The nanobody covered a patch of barrier-to-autointegration factor from ray-finned fish made up of one helical face, two nearby loops and the C-terminal end of the chain. All structures and binding effects described here were computed rather than measured, and may be mistaken.

Target: MSTTSRKYATFVSEPMLNKSVRAVPGVGDVLGRRLETRQHSQATNLLGVYLQTGRNQNKFCHWMNENCGANRQQASRSFKAMSEWSDQNL

Starting nanobody: EVQLQASGGGFVQPGGSLRLSCAASGYIGSTKVIGWFRQAPGKEREFVSAIINLQGTFTYYADSVKGRFTISRDNSKNTVYLQMNSLRAEDTATYYCAPKLGLGILDSEEGYGYWGQGTQVTVSS

Predicted complex (target, then binder):
Amino acid sequence: MSTTSRKYATFVSEPMLNKSVRAVPGVGDVLGRRLETRQHSQATNLLGVYLQTGRNQNKFCHWMNENCGANRQQASRSFKAMSEWSDQNL
Amino acid sequence: EVQLQASGGGFVQPGGSLRLSCAASGYIGSTKVIGWFRQAPGKEREFVSAIINLQGTFTYYADSVKGRFTISRDNSKNTVYLQMNSLRAEDTATYYCAPKLGLGILDSEEGYGYWGQGTQVTVSS
């Protein structure tokens, strides 16, 4: 098991407040840096995207690809984490 | 606990606008999610919009109203608003607002409480 699996479990089980966007599963150093330059430095900024794209995986993944170059696997992981966190906390 | 009361409904022609108000009986600043739902005669209650207070304000809309409706919050007046523009006949319904109190998906009525009387919106030519 990789640190990615622990990252996912940690993210969905903890409060999102004050977490870096780099704490979001699927977002490592490269994607995180790109998101930071686009005013999306906080995990809650990606929660905003998740909501704005209608909680729709295809639309969310498209946004991630267009705005930070995420591939489908990376974006889907971020989507699933946001969905699970949202269902448990909102 | 917070109790919410919807008001501001009325009769309007297609293409018109209305602003609904959702007034709280208590402080709403600690309420994380407040949602608007609507129910047309003979239909199930359906989600319209939600406003989320979490490190900032986030909004979420049903596809059928996105781009036409705007949800907002004024904590100084203890009120949530639903600005409805470009109204259509299919928007005719009783509109309800409610806080999310428990478990459930954001756009499902499960977990929302207090379904008071609502406010009637009628869009007809």

Numbering runs sequentially along each chain, without an antibody scheme. In the starting model, the binder's Phe58 and Tyr60 lay along the target surface from Thr44 to Arg55, and its Lys66 hydrogen-bonded to the backbone of target Gln52. Binder Leu54 and Gln55 reached target Trp85 and Leu17, respectively, while CDR1 and CDR3 gathered around the target's terminal Leu90. Each mutant was compared with the parent sequence, meaning the best design up to that point.

## Asp107Glu

Asp107, in the binder's CDR3, formed a salt bridge with target Arg55. Lengthening it to glutamate appeared detrimental to predicted binding. The bridge survived, and binder Gln55 gained a hydrogen bond to target Gln42, so the contacts did not explain the setback. Aspartate was kept.

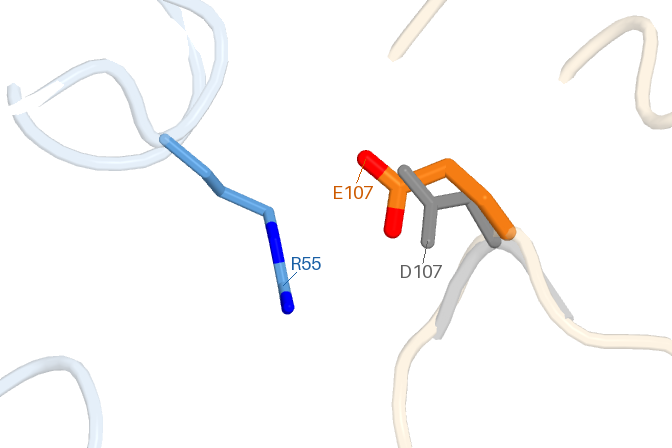
Asp107Glu beside target Arg55, with the old side chain in gray, the new one in orange and target residues in blue. Only one of the repeated predictions is pictured each time, with dashes for its possible hydrogen bonds; the text follows the consensus of the predictions, so the two can differ.

## Ile105Phe

Ile105, also in CDR3, grazed target Arg55 and Asp87. With phenylalanine there, the binder was predicted to grip far more loosely than the parent sequence. No reliable bound arrangement emerged, perhaps because a large aromatic ring fitted poorly beside these charged residues.

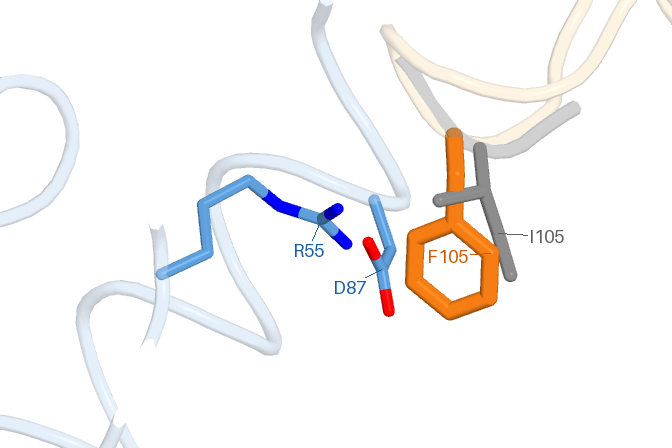
Ile105Phe overlaid on the parent pose, with target Arg55 and Asp87.

## Gly104Tyr

The neighboring Gly104 made only glancing contact with target Asp87 and Leu90. The Gly104Tyr mutant was predicted to bind much worse, and could not be placed on the target with confidence. Glycine permits backbone angles that other residues disfavor, and CDR3 may have needed that freedom.

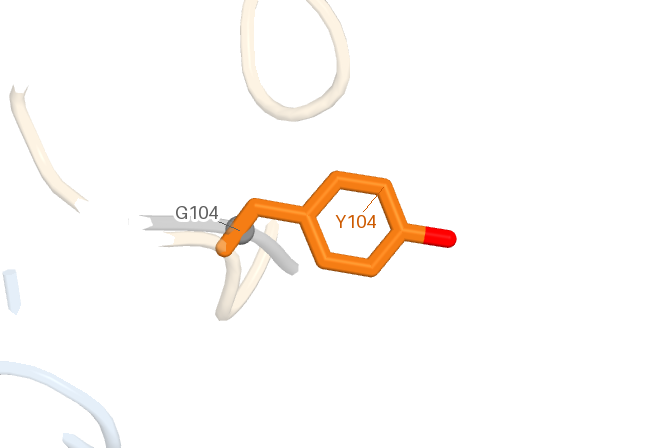
Gly104Tyr overlaid on the parent pose, with no target residue near enough to draw.

## Thr59Asp and Leu106Lys

Binder Thr59 in CDR2 and Leu106 in CDR3 each brushed target Leu51. The mutant carrying both Thr59Asp and Leu106Lys was by far the weaker predicted binder, with no dependable pose. Two new charges near a hydrophobic residue may have been costly, but their effects could not be separated.

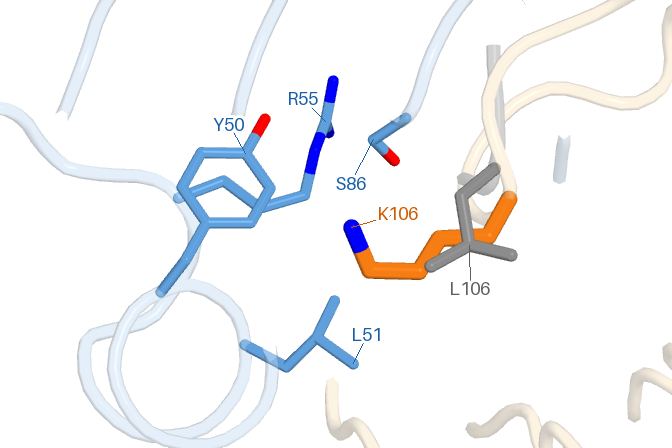
Leu106Lys overlaid on the parent pose, with target Tyr50, Leu51, Arg55 and Ser86.

## Val33Asp

Val33, in the binder's CDR1, rested against target Leu90. With Val33Asp, predicted binding suffered badly, and the model lost a well-defined complex. Aspartate probably could not replace the nonpolar contact, and would be costly to strip of water.

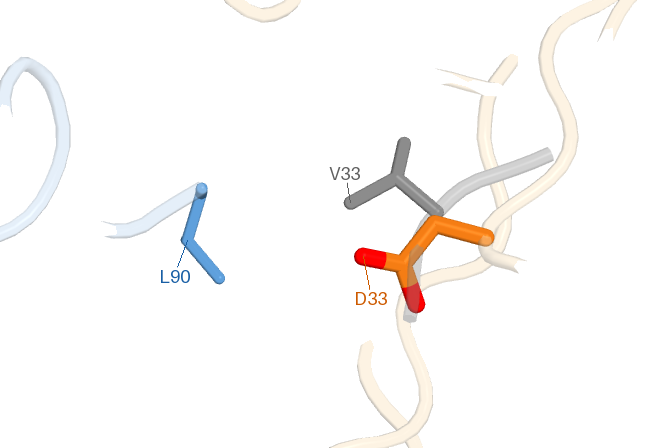
Val33Asp overlaid on the parent pose, with target Leu90.

## Val33Ala and Lys100Met

Binder Val33 and Lys100, the latter in CDR3, both leaned on target Leu90, and Lys100 also hydrogen-bonded to its backbone. Together, Val33Ala and Lys100Met appeared severely detrimental to predicted binding. No convincing pose remained. Alanine offers less packing surface and methionine lacks lysine's amine, so either could have been responsible.

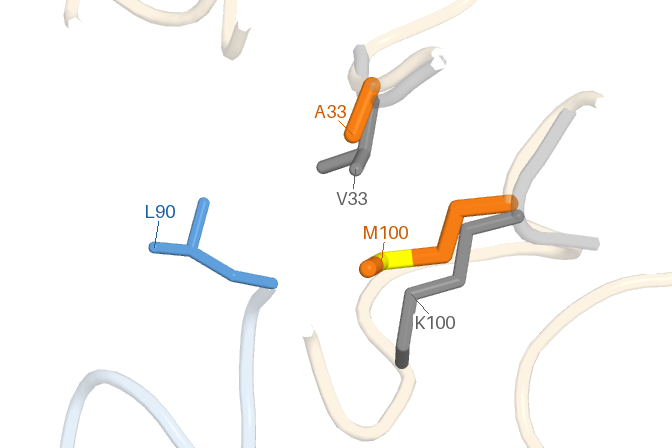
Val33Ala and Lys100Met overlaid on the parent pose, with target Leu90.

## Gly102Lys

Gly102 in CDR3 had no persistent contact with the target. Once it became lysine, the binder was predicted to grip more tightly, and this mutant became the parent sequence.

The lysine itself only skimmed target Leu90. However, binder Leu103 now packed against Leu90, and binder Gly104 made a backbone-to-backbone hydrogen bond with target Asp87. The benefit was therefore probably indirect, with the loop settling into a shape that better matched the target's C-terminus.

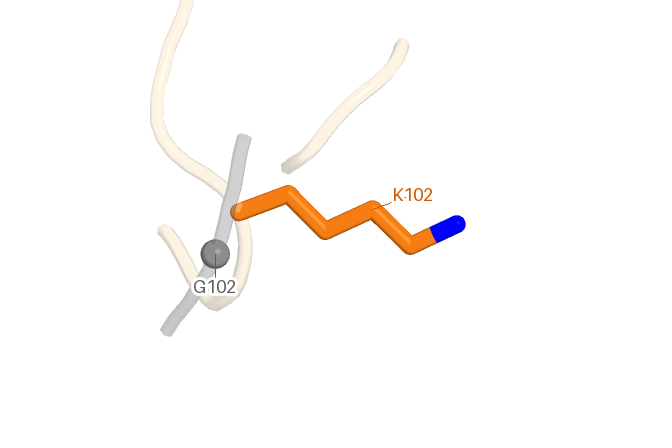
Gly102Lys, with no target residue near enough to draw.

## Leu106Asp

In the new parent sequence, binder Leu106 lay against target Leu90. The Leu106Asp mutant was predicted to bind far worse and had no trustworthy pose. A short, charged side chain was presumably a poor substitute for leucine's nonpolar bulk.

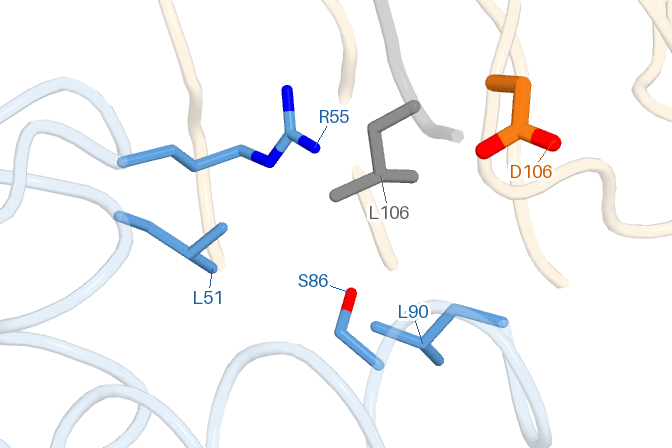
Leu106Asp overlaid on the parent pose, with target Leu51, Arg55, Ser86 and Leu90.

## Phe58Tyr

Phe58, in CDR2, covered target Thr44, Gly48 and Leu51. Set against the parent sequence, Phe58Tyr was much the weaker binder in the prediction. Yet the ring retained all three contacts and added a hydrogen bond to Thr44, leaving the loss unexplained. One possibility is that the bond did not repay the cost of removing water from the hydroxyl.

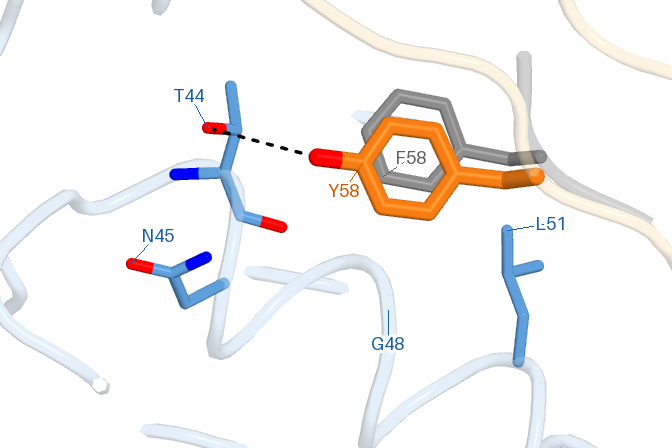
Phe58Tyr with target Thr44, Asn45, Gly48 and Leu51.

## Val33Pro

Binder Val33, still in contact with target Leu90, was next changed to proline. Predicted binding suffered heavily, and the binder's placement became uncertain. Proline is nonpolar but constrains the backbone and lacks an amide hydrogen. Taken with the aspartate result, this suggested that valine's shape mattered as well as its hydrophobicity.

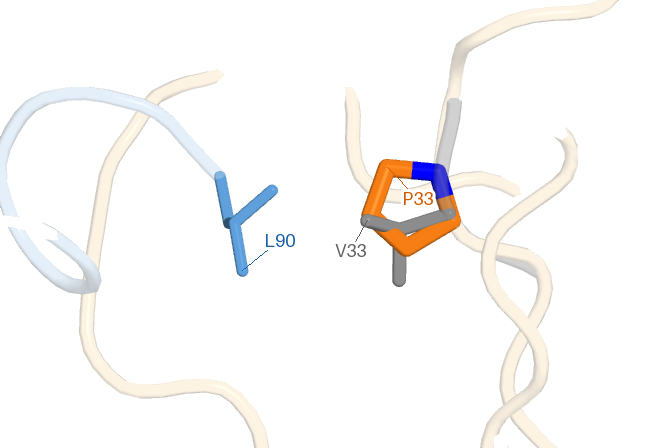
Val33Pro overlaid on the parent pose, with target Leu90.

## Ile52Gln and Thr59Val

In CDR2, Ile52 packed against target Leu90, while Thr59 lightly touched target Leu51. The combination of Ile52Gln and Thr59Val appeared highly detrimental to predicted binding, yielding no credible complex. Glutamine may have disturbed the nonpolar surroundings of Leu90, though the loss of the threonine hydroxyl could also have mattered.

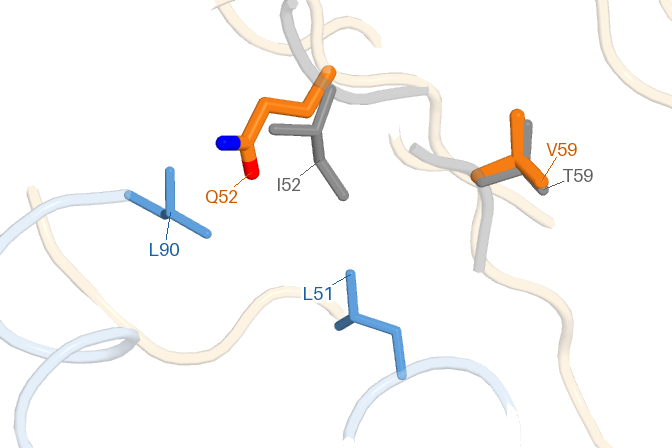
Ile52Gln and Thr59Val overlaid on the parent pose, with target Leu51 and Leu90.

## Lys100Arg

Binder Lys100 both packed against target Leu90 and hydrogen-bonded to its backbone. With arginine in its place, the binder was expected to hold on far more loosely, and no reliable pose was found. Positive charge alone seemed insufficient, and the site may have required lysine's particular reach and compact amine.

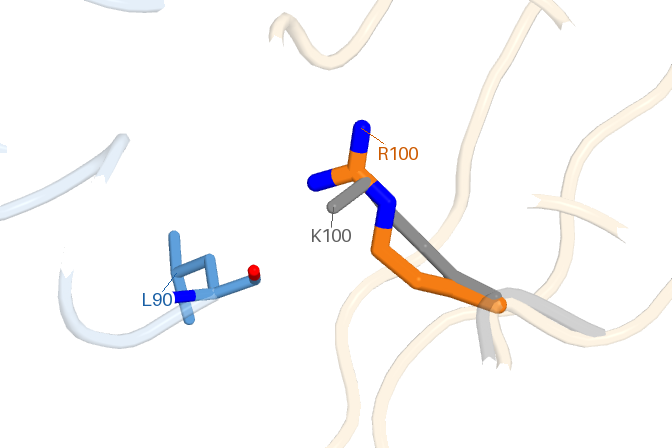
Lys100Arg overlaid on the parent pose, with target Leu90.

## Thr59Lys

Binder Thr59, at the fringe of target Leu51, was now mutated on its own. The Thr59Lys mutant was predicted to bind much worse and lacked a well-defined pose. So slight a contact hardly explained this. Since all three mutants lacking Thr59 fared poorly, it may have supported the segment bearing binder Phe58 and Tyr60.

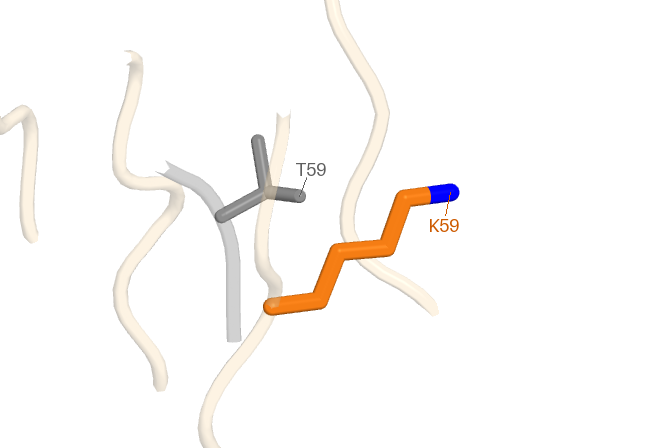
Thr59Lys, with no target residue near enough to draw.

## Gly56Arg

Gly56, in CDR2, made no consistent contact with the target. The Gly56Arg mutant was predicted to be a far weaker binder than the parent sequence, and could not be docked with confidence. A long, charged side chain may have been unsuited to the surface near target Thr44.

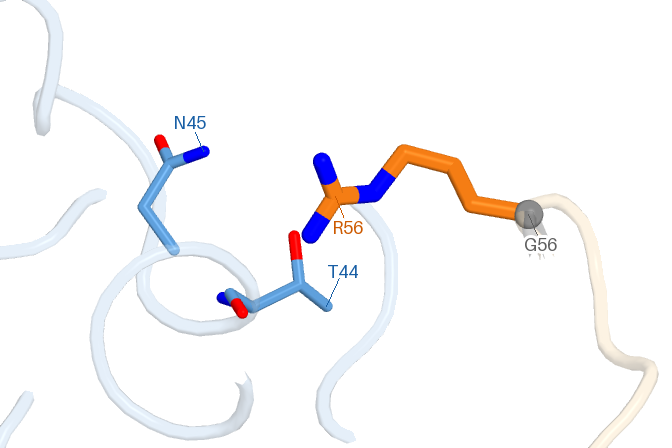
Gly56Arg overlaid on the parent pose, with target Thr44 and Asn45.

## Leu103Lys

Leu103 in CDR3 lay against target Asn89 and Leu90. With Leu103Lys, predicted binding improved, and the mutation was carried into the parent sequence.

Lysine preserved both contacts and extended to target Gln88. Its methylene chain could plausibly do leucine's packing, while its amine suited the polar surroundings, although no salt bridge was seen.

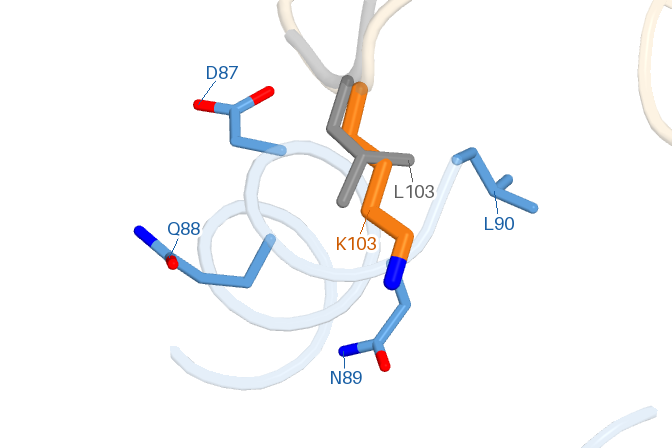
Leu103Lys with target Asp87, Gln88, Asn89 and Leu90.

## Gln55Gly and Gly56Ile

In CDR2, Gln55 rested on target Leu17, while Gly56 still had no regular partner. Gln55Gly and Gly56Ile together appeared beneficial to predicted binding, and both entered the parent sequence.

Position 55 lost its contact, but Ile56 took over target Leu17 and also reached Thr44. Binder Phe58 added target Leu47, while binder Tyr60 lost a hydrogen bond to target Arg55. Isoleucine probably suited this patch better than arginine had, and the relocated glycine may have let the loop turn to present it. Neither mutation was tested alone, so the credit belonged to the pair.

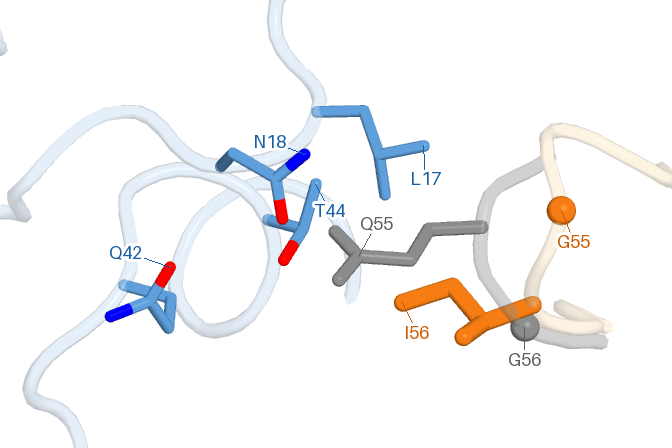
Gln55Gly and Gly56Ile with target Leu17, Asn18, Gln42 and Thr44.

## Leu106Arg

By this stage, binder Leu106 grazed target Leu51, Arg55 and Leu90. Once it became arginine, the binder was predicted to grip more loosely than the parent sequence.

Arg106 formed a salt bridge with target Asp87 but pressed against the like-charged target Arg55. Binder Asp63 gained a salt bridge with target Lys59, and binder Tyr60 regained its hydrogen bond to Arg55. However, Tyr60 no longer packed on target Gly54 and Arg55, and binder Val33 lost Leu90. Repulsion and lost packing probably outweighed the new polar contacts.

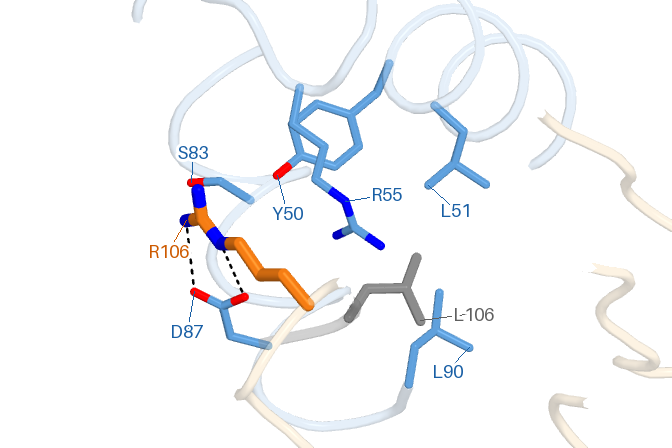
Leu106Arg with target Tyr50, Leu51, Arg55, Ser83, Asp87 and Leu90.

## Leu106Gly

The same binder leucine, lightly touching target Leu51, Arg55 and Leu90, was then replaced by glycine. This mutant was predicted to bind far worse. Only a faint contact with Arg55 remained. Together with the charged replacements, this suggested that leucine was a useful nonpolar filler between the target's two leucines.

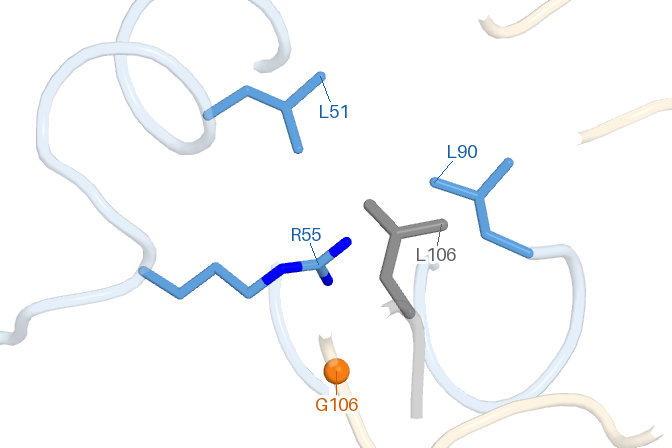
Leu106Gly with target Leu51, Arg55 and Leu90.

## Ile105Pro

Binder Ile105 still brushed target Arg55 and Asp87. The Ile105Pro mutant was predicted to be neither stronger nor weaker than the parent sequence, and was not adopted. Proline packed against Asp87, suggesting that this position could accept a compact ring more readily than phenylalanine's bulk.

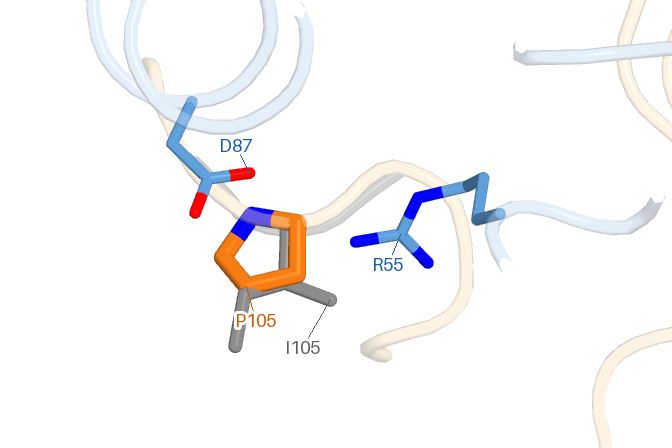
Ile105Pro with target Arg55 and Asp87.

## What the target favored

The best design carried Gln55Gly, Gly56Ile, Gly102Lys and Leu103Lys. It was predicted to bind far better than the starting nanobody, and its interface was modelled with confidence.

Final nanobody: EVQLQASGGGFVQPGGSLRLSCAASGYIGSTKVIGWFRQAPGKEREFVSAIINLGITFTYYADSVKGRFTISRDNSKNTVYLQMNSLRAEDTATYYCAPKLKKGILDSEEGYGYWGQGTQVTVSS

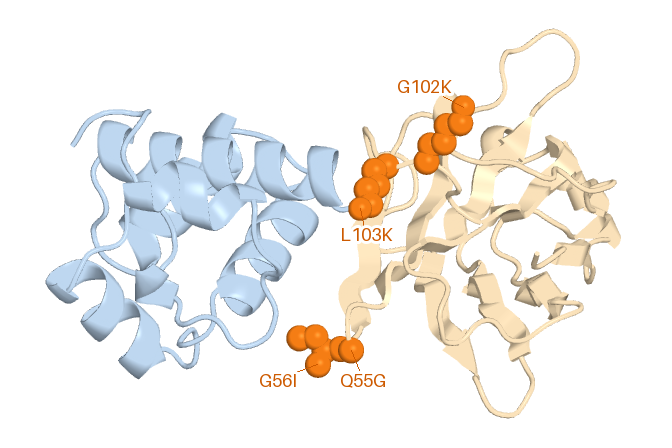
The final complex, with the target in pale blue, the binder in pale orange and side chains that differ from the start as orange spheres.

The predictions favored a close, largely nonpolar enclosure of target Leu90, supplied by binder Val33, Ile52 and Leu54, with Leu106 nearby and Leu54 also meeting target Trp85. Binder Lys32, Lys100 and Gly104 held this end of the target through hydrogen bonds to the backbone of Asn89, Leu90 and Asp87, respectively. Lysine was preferred at binder position 103, alongside that stretch, and at 102, where it probably shaped the loop.

On the helical face, the models favored phenylalanine at binder position 58, extended toward target Leu17 by the Gly55 and Ile56 pair. Binder Asp107 was preferred to glutamate opposite target Arg55. Framework residues Tyr60 and Lys66 completed the interface, though neither was varied.

The predictions argued against aromatic bulk at binder positions 104 and 105, arginine at 56, a hydroxyl on Phe58, and charge or a missing side chain at 106. They also favored leaving binder Val33, Thr59 and Lys100 alone. Throughout, an added hydrogen bond or salt bridge was no guarantee of better predicted binding, whereas every predicted gain came with more extensive packing.